The binder covers a mostly helical surface of an HTH arsR-type domain-containing protein, where leucine, methionine and phenylalanine side chains lie alongside polar and charged ones. All structures and binding changes described here come from computational prediction, with none measured in the laboratory.

Target sequence: MSDSAADTSPGTPVTDGTDWHLAPQTQEFLKALGSPTRQRMMMLFSAGAELSVGEVAERVGVSQATASQQLTLLRRGGIVRSRRDGKTVLYRADPEGALTALSDLRSYLTNCC

Starting binder, a helical miniprotein of 79 residues: SERERLKRKLAYALDTFIDFIKILGEHKRAGKGHLPYHPDAFEIVAFLAKFFKGDVDALGSPELKEKLAKLERLIKEVQ

In silico complex, binder last:
């Protein structure tokens, strides 16, 4: 009758693929962009800007703890990367990571409907 | 080169967003009540157009600037 059990075989990785063809990294990318605060923060990094946590906090108008938390979410989404410059951590946009997520997103958008 | 690779990827993404926004506009004008994709997708695409404007300007590609301008016009029509 039906042998669909092969499609649900025990041991097949289930990575919350309910979003069809979205890699976990692309899901993190979408989550990172789902906040107005993070969108405002992301705009600070356009055109190659590099900023410290304190500079981000000041420009967005949030505490340094909040800026640090939100920058961590942006980094998990592949949207920014950080580097250490002496005692300071500097953030900048990661365009290659974002563009990789966009390619995966295009496949998702093509297939979701 | 890395710069040319980035230009190609961004051109592809902008074309995809243009097509996506056209589809959204058709749905809105037809009065269809459901969107067949992620509920925040329009907002995310509109934001990405703003974010990538800085990269488009920095790359200096007339092709990318033209695509971005078209995308911006289409987004405005749907809003």
């Amino acid at each position: 009758m039906s042998d669909s059990a092969a499609d649900t075989s025990p041991g097949t990785p289930v990575t919350d693929g309910t979003d069809w063809h979205l890699a976990p990294q692309t899901q993190e990318f979408l989550k990172a962009l789902g906040s107005p605060t993070r969108q405002r923060m992301m705009m600070l990094f356009s055109a190659g800007a590099e900023l410290s946590v304190g500079e981000v906090a000041e420009r967005v108008g949030v505490s340094q703890a909040t800026a640090s938390q939100q920058l961590t979410l942006l980094r998990r989404g592949g949207i920014v990367r950080s580097r250490r410059d002496g005692k300071t951590v500097l953030y900048r946009a990661d365009p290659e990571g974002a563009l990789t997520a966009l390619s995966d997103l295009r496949s998702y958008l093509t297939n979701c409907c | 080169s890395e710069r040319e690779r980035l230009k190609r990827k961004l051109a592809y993404a902008l074309d995809t967003f243009i097509d996506f926004i056209k589809i959204l506009g058709e749905h809105k004008r037809a009065g269809k009540g459901h969107l067949p994709y992620h509920p925040d997708a329009f907002e995310i695409v509109a934001f990405l157009a703003k974010f990538f404007k800085g990269d488009v300007d920095a790359l200096g590609s007339p092709e990318l600037k033209e695509k971005l301008a078209k995308l911006e016009r289409l987004i405005k029509e749907v809003q």

The binder's first helix lies along the target from Glu96 to Leu109, and its second meets target residues between Phe29 and Ser46. Each variant is made from, and compared with, the working design, meaning the best so far.

The first variant has phenylalanine in place of Tyr12, a first-helix residue resting against the target's Ser103 and Arg106. Given this edit, the binder is predicted to bind less well. No reliable bound arrangement emerges; since only the hydroxyl is removed, it may help the ring suit these polar neighbours.

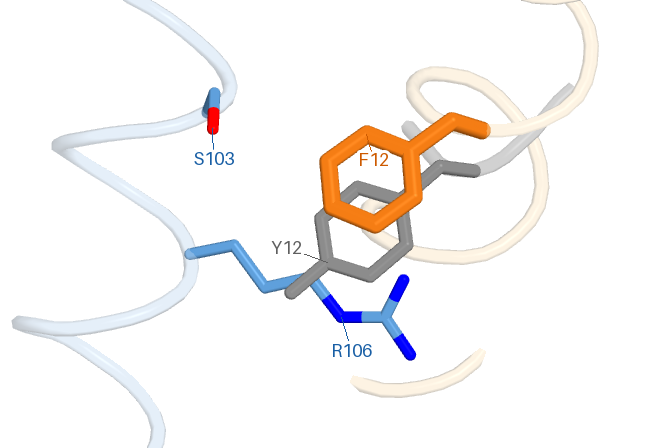
Phenylalanine (orange) in place of binder Tyr12 (gray), with target Ser103 and Arg106 (blue). Here and below, any dashes link polar atoms that lie close in one sampled model; the text follows the consensus of the predictions, so the two can differ.

Lysine in place of Leu48 alters a second-helix contact with the target's Phe29 and Leu33. Introducing it decreases the predicted affinity. The binder cannot be placed with confidence, plausibly because a charge is costly to bury among nonpolar side chains.

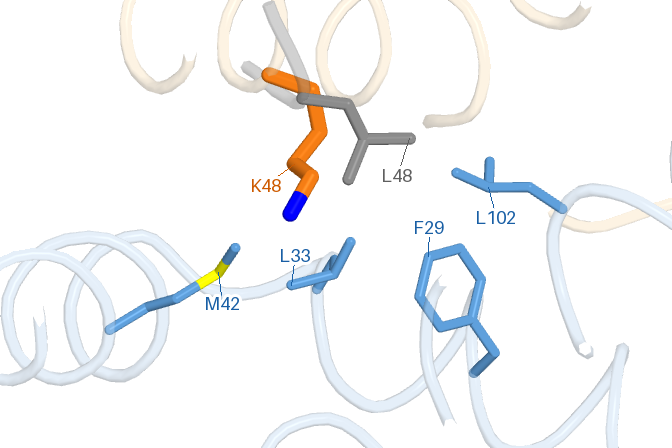
Lysine in place of binder Leu48, with target Phe29, Leu33, Met42 and Leu102.

Aspartate in place of Phe20 changes a first-helix residue that leans on the target's Leu109. With aspartate introduced, the computed affinity falls. The complex is uncertain, but a short, charged side chain is probably a poor partner for leucine.

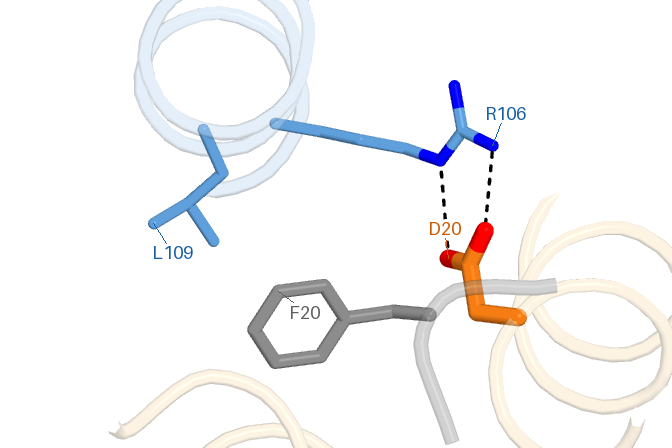
Aspartate in place of binder Phe20, with target Arg106 and Leu109.

Methionine in place of Phe51 replaces a second-helix ring lying against the target's Met42, Met43 and Ser46. Against the target, this variant is predicted to perform worse than the working design. Its contacts are unresolved; a flexible chain may fill the site less well than a flat ring.

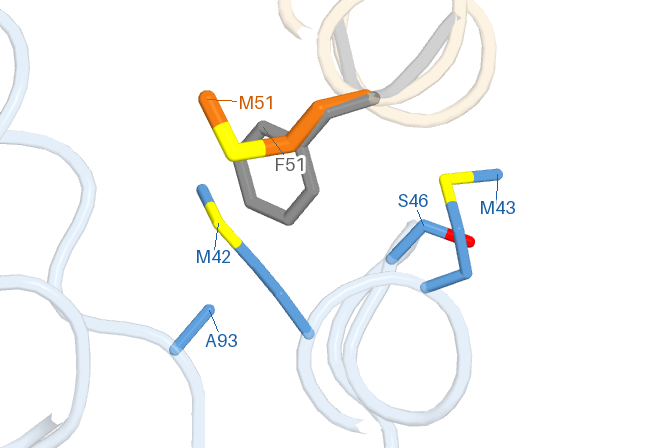
Methionine in place of binder Phe51, overlaid on the working design's pose, with target Met42, Met43, Ser46 and Ala93.

Isoleucine in place of Phe51 presents a branched side chain to the same target residues. If it is introduced, the predicted verdict for binding is impairment. Again no dependable complex results, and the two replacements suggest that hydrophobicity without the ring's size and shape is insufficient here.

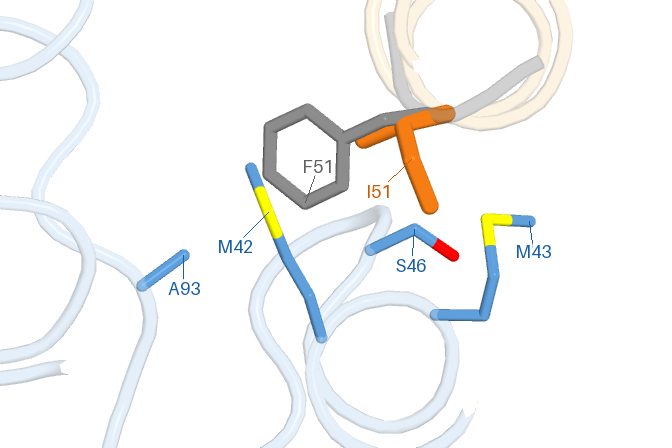
Isoleucine in place of binder Phe51, overlaid on the working design's pose, with target Met42, Met43, Ser46 and Ala93.

Methionine in place of Phe47, one turn earlier, changes the residue touching the target's Leu33, Gln39, Met42 and Met43. Given methionine here, the binder is expected to bind more weakly. Its placement is doubtful, perhaps because the broad ring is needed to span these residues.

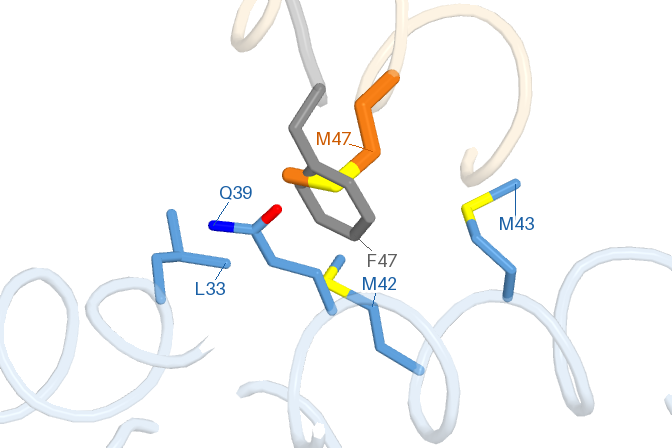
Methionine in place of binder Phe47, with target Leu33, Gln39, Met42 and Met43.

Leucine in place of Ile44 moves a branch point in a second-helix side chain that meets the target's Leu30. Introducing it lowers the modelled affinity. No trustworthy contacts are available, though the equal size of the two residues points to shape as the cause.

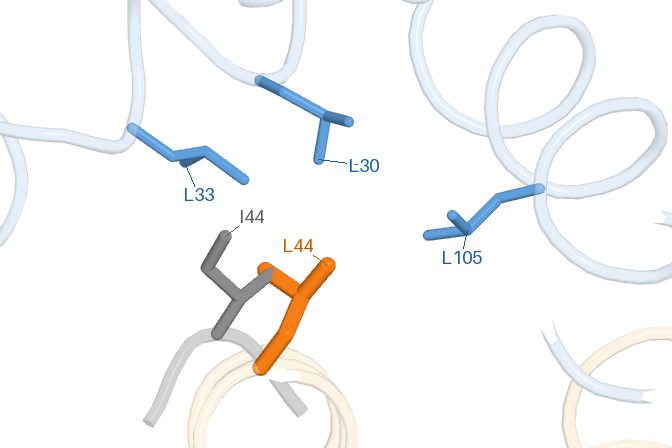
Leucine in place of binder Ile44, with target Leu30, Leu33 and Leu105.

Leucine in place of Phe47 returns to the ring beside the target's Leu33, Gln39, Met42 and Met43. With leucine introduced, the predicted affinity drops. The binder finds no convincing position, and, as with methionine, a smaller nonaromatic group seems unable to stand in for the ring.

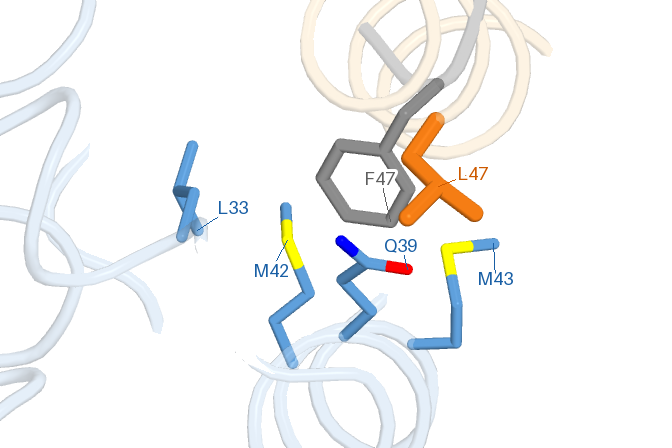
Leucine in place of binder Phe47, with target Leu33, Gln39, Met42 and Met43.

Threonine in place of Lys9, still on the starting sequence, replaces a first-helix residue that forms a salt bridge with the target's Glu96 and touches its Leu99. This variant is predicted to perform far better than the working design, and it is carried forward. Thr9 only grazes the target's Pro95 and Glu96, but the binder shifts. Its Ile44 now reaches target Phe29, and its Phe51 gains contact with target Ala93 and a backbone hydrogen bond to target Ser46. Target Arg106 loses its contact with binder Tyr12 and its hydrogen bond to binder Thr16. The shorter side chain may let the second helix settle more closely, outweighing the lost interactions.

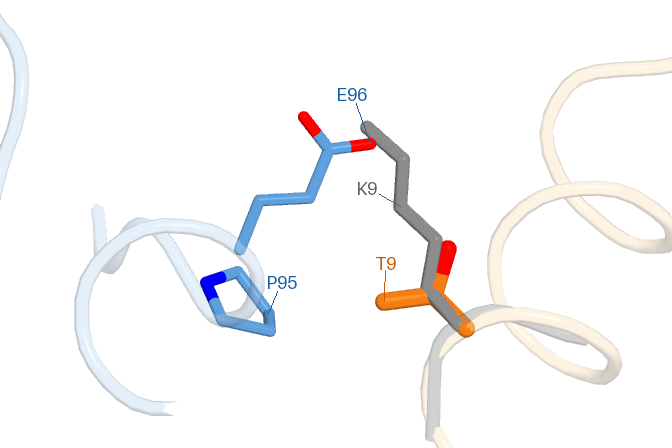
Threonine in place of binder Lys9, with the earlier binder overlaid on the new pose, beside target Pro95 and Glu96.

Histidine in place of Asp55 alters a second-helix residue that now touches the target's Ala47 and hydrogen-bonds to the backbone of its Ala47 and Gly48. If histidine is introduced, the computed verdict is severe impairment. No bound arrangement is well supported. A compact carboxylate suits backbone amide groups, and the bulkier ring probably cannot reproduce that hold on the loop.

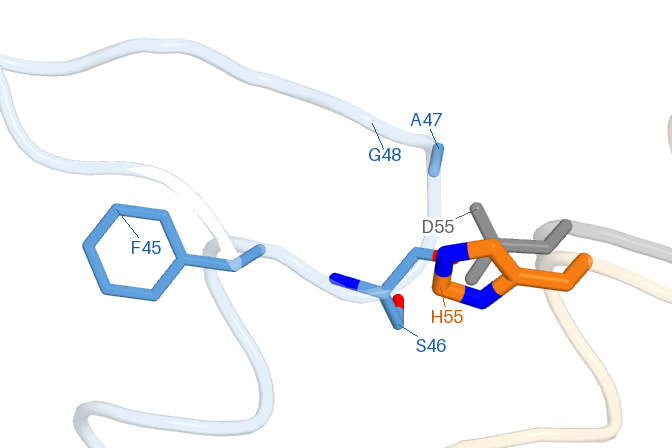
Histidine in place of binder Asp55, with target Phe45, Ser46, Ala47 and Gly48.

Glutamate in place of Arg5 reverses a first-helix charge that has no consistent target contact in the working design. Given this edit, the binder is expected to bind about as well, and arginine stays. Glu5 lies near the like-charged target Glu96, but solvent may soften the repulsion.

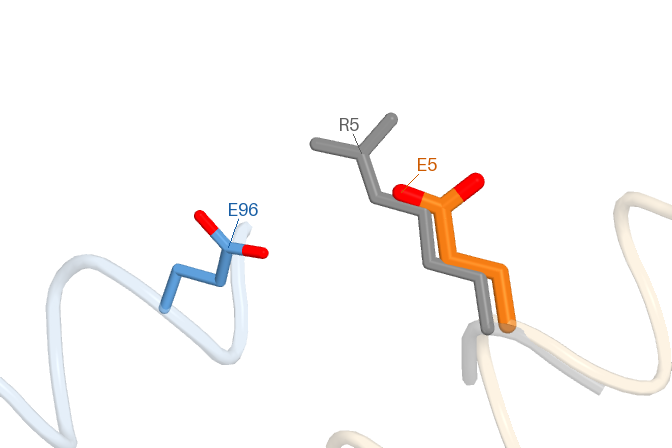
Glutamate in place of binder Arg5, with target Glu96.

Tyrosine in place of Thr16 enlarges a first-helix residue touching the target's Leu99. Introducing it leaves the predicted affinity essentially unchanged, and it is not kept. The ring meets target Leu99, Leu102, Ser103 and Arg106, while binder Leu6, Thr9 and Asp19 gain contacts with target Pro95, Leu99 and Arg106, respectively. Why this brings no benefit is unclear from the contacts.

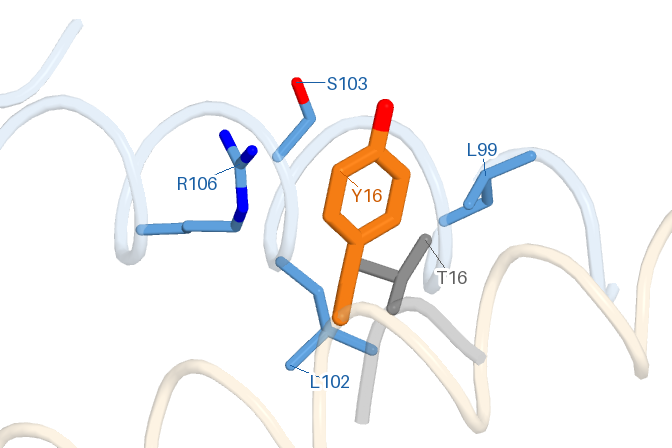
Tyrosine in place of binder Thr16, with target Leu99, Leu102, Ser103 and Arg106.

Arginine in place of Lys32 changes a loop residue that hydrogen-bonds to the backbone of the target's Cys113. With arginine introduced, the modelled affinity holds roughly steady, so lysine remains. Arg32 has no lasting target contact, while binder Phe52 gains one with target Ala98. The hydrogen bond may matter little, or its loss may be offset.

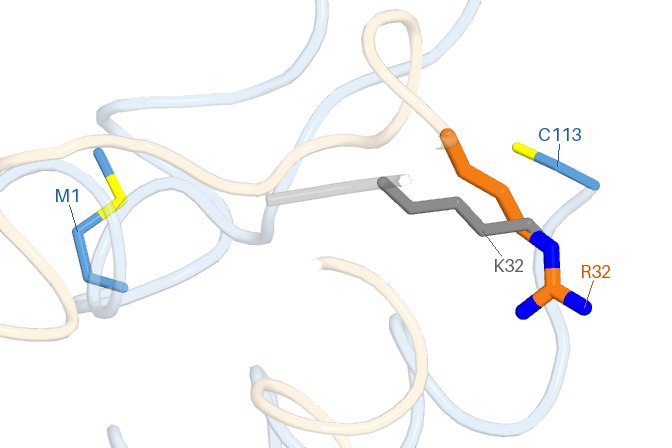
Arginine in place of binder Lys32, with target Met1 and Cys113.

Tryptophan in place of Phe20 enlarges a ring that now lies against the target's Leu105, Arg106 and Leu109. This variant is predicted to perform far worse than the working design. It yields no reliable complex, possibly because the double ring is too bulky to fit against the target helix.

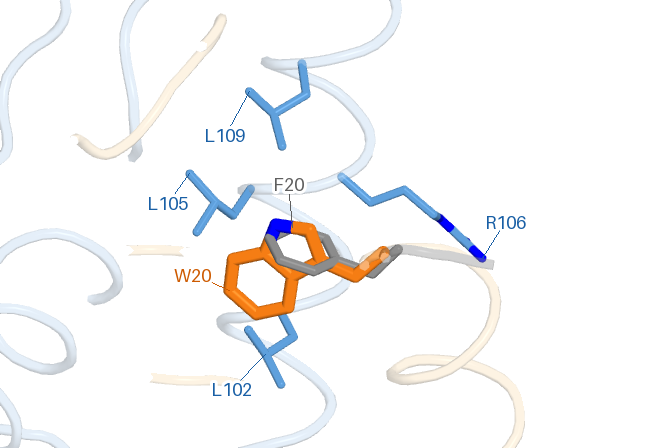
Tryptophan in place of binder Phe20, overlaid on the working design's pose, with target Leu102, Leu105, Arg106 and Leu109.

Tyrosine in place of Lys65 changes a third-helix residue with no regular partner on the target. If it is introduced, the predicted verdict is no appreciable change, and lysine is retained. Tyrosine finds no partner either, presumably because the position lies outside the interface.

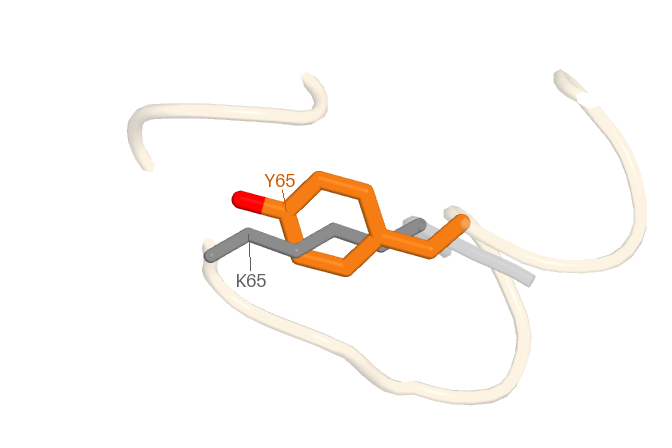
Tyrosine in place of binder Lys65, with no target residue near enough to show.

Valine in place of Ala41 enlarges a second-helix residue that just brushes the target's Leu105. Given valine, the binder is expected to bind much as before, and alanine stays. Val41 meets target Leu30, while binder Leu35 and Leu48 gain contacts with target Leu109 and Phe29, respectively. The site appears to tolerate the bulk without needing it.

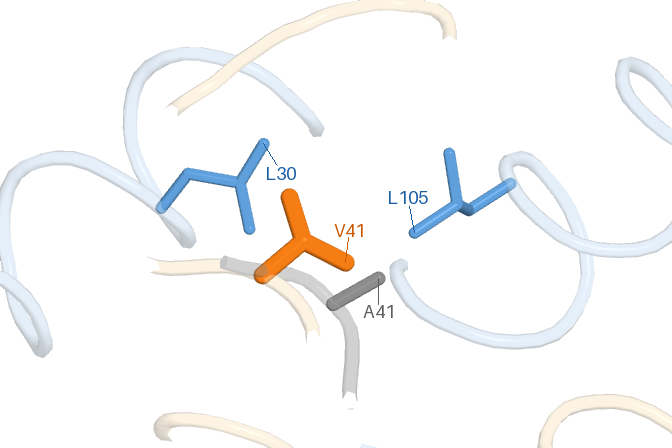
Valine in place of binder Ala41, with target Leu30 and Leu105.

Serine in place of Ala13 adds a hydroxyl to a first-helix residue in marginal contact with the target's Leu99. Introducing it increases the predicted affinity, and it joins Thr9 in the working design. Ser13 only skims target Pro95 and Leu99, so the contacts do not explain the gain.

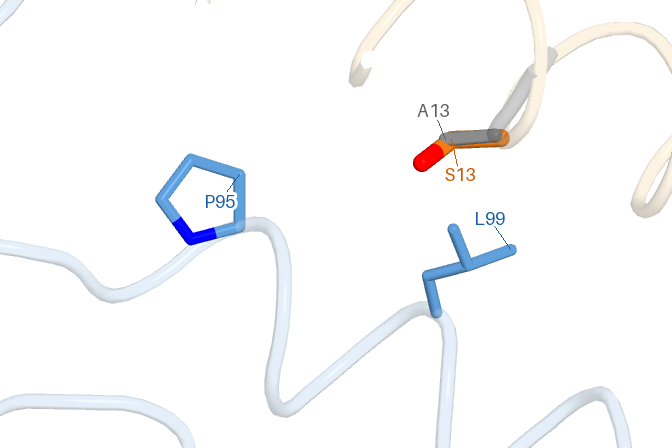
Serine in place of binder Ala13, with target Pro95 and Leu99.

Isoleucine in place of Phe20 replaces a ring that at this stage touches the target's Leu102, Leu105, Arg106 and Leu109. With isoleucine introduced, the computed affinity rises, and the edit is kept. Ile20 retains all these partners except Leu109, which binder Ile23 takes up as it leaves target Arg106. Binder Thr9 and Thr16 gain contacts with target Leu99 and Leu102, respectively, while binder His27 loses target Leu109 and binder Tyr37 loses target Leu105. Taken with aspartate and tryptophan, this suggests that the position needs a nonpolar side chain compact enough for its neighbours to settle against the target.

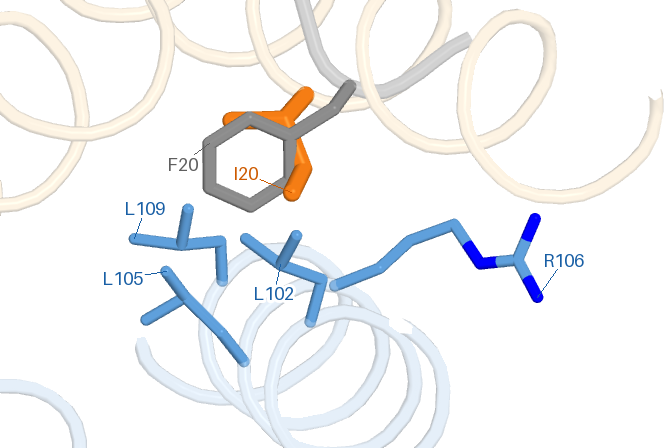
Isoleucine in place of binder Phe20, with target Leu102, Leu105, Arg106 and Leu109.

The best design of the series carries Thr9, Ser13 and Ile20. It is predicted to bind far better than the start, and its interface is modelled with confidence.

Final binder sequence: SERERLKRTLAYSLDTFIDIIKILGEHKRAGKGHLPYHPDAFEIVAFLAKFFKGDVDALGSPELKEKLAKLERLIKEVQ

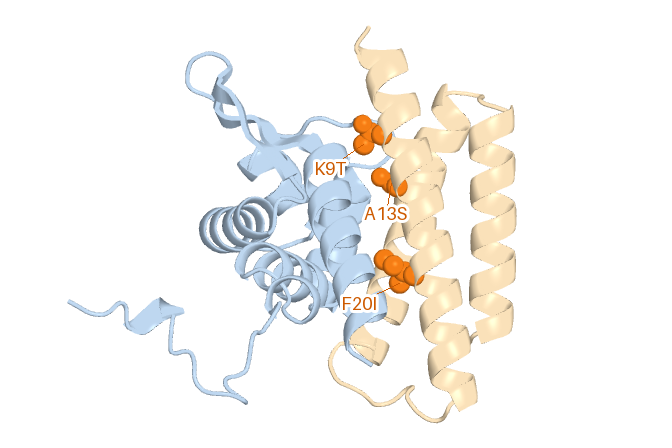
The final complex, with the target in pale blue, the binder in pale orange and the side chains that differ from the start as orange spheres.

The predictions favor a binder that covers this target's hydrophobic surface with two closely fitting helices. On the binder's second helix, they favor aromatic rings at positions 47 and 51 over target Met42 and Met43, isoleucine at 44 against target Phe29, Leu30 and Leu33, a nonpolar residue at 48, and aspartate at 55 for the target backbone at Ala47. On the first helix, they favor compact, hydrophobic isoleucine at 20 against target Leu102 and Leu105, tyrosine at 12, and small side chains near target Pro95 and Leu99, namely threonine at 9 and serine at 13.

They weigh against a long lysine at binder position 9, even with its salt bridge, and against charge at 20 or 48, tryptophan at 20, histidine at 55 and aliphatic substitutes at 47 or 51. Even the conservative edits at 12 and 44 are unfavorable in the starting design. The edits tried at 5, 16, 32, 41 and 65 make little predicted difference, although some add contacts, so fit at the sensitive positions appears to count for more than extra contact alone.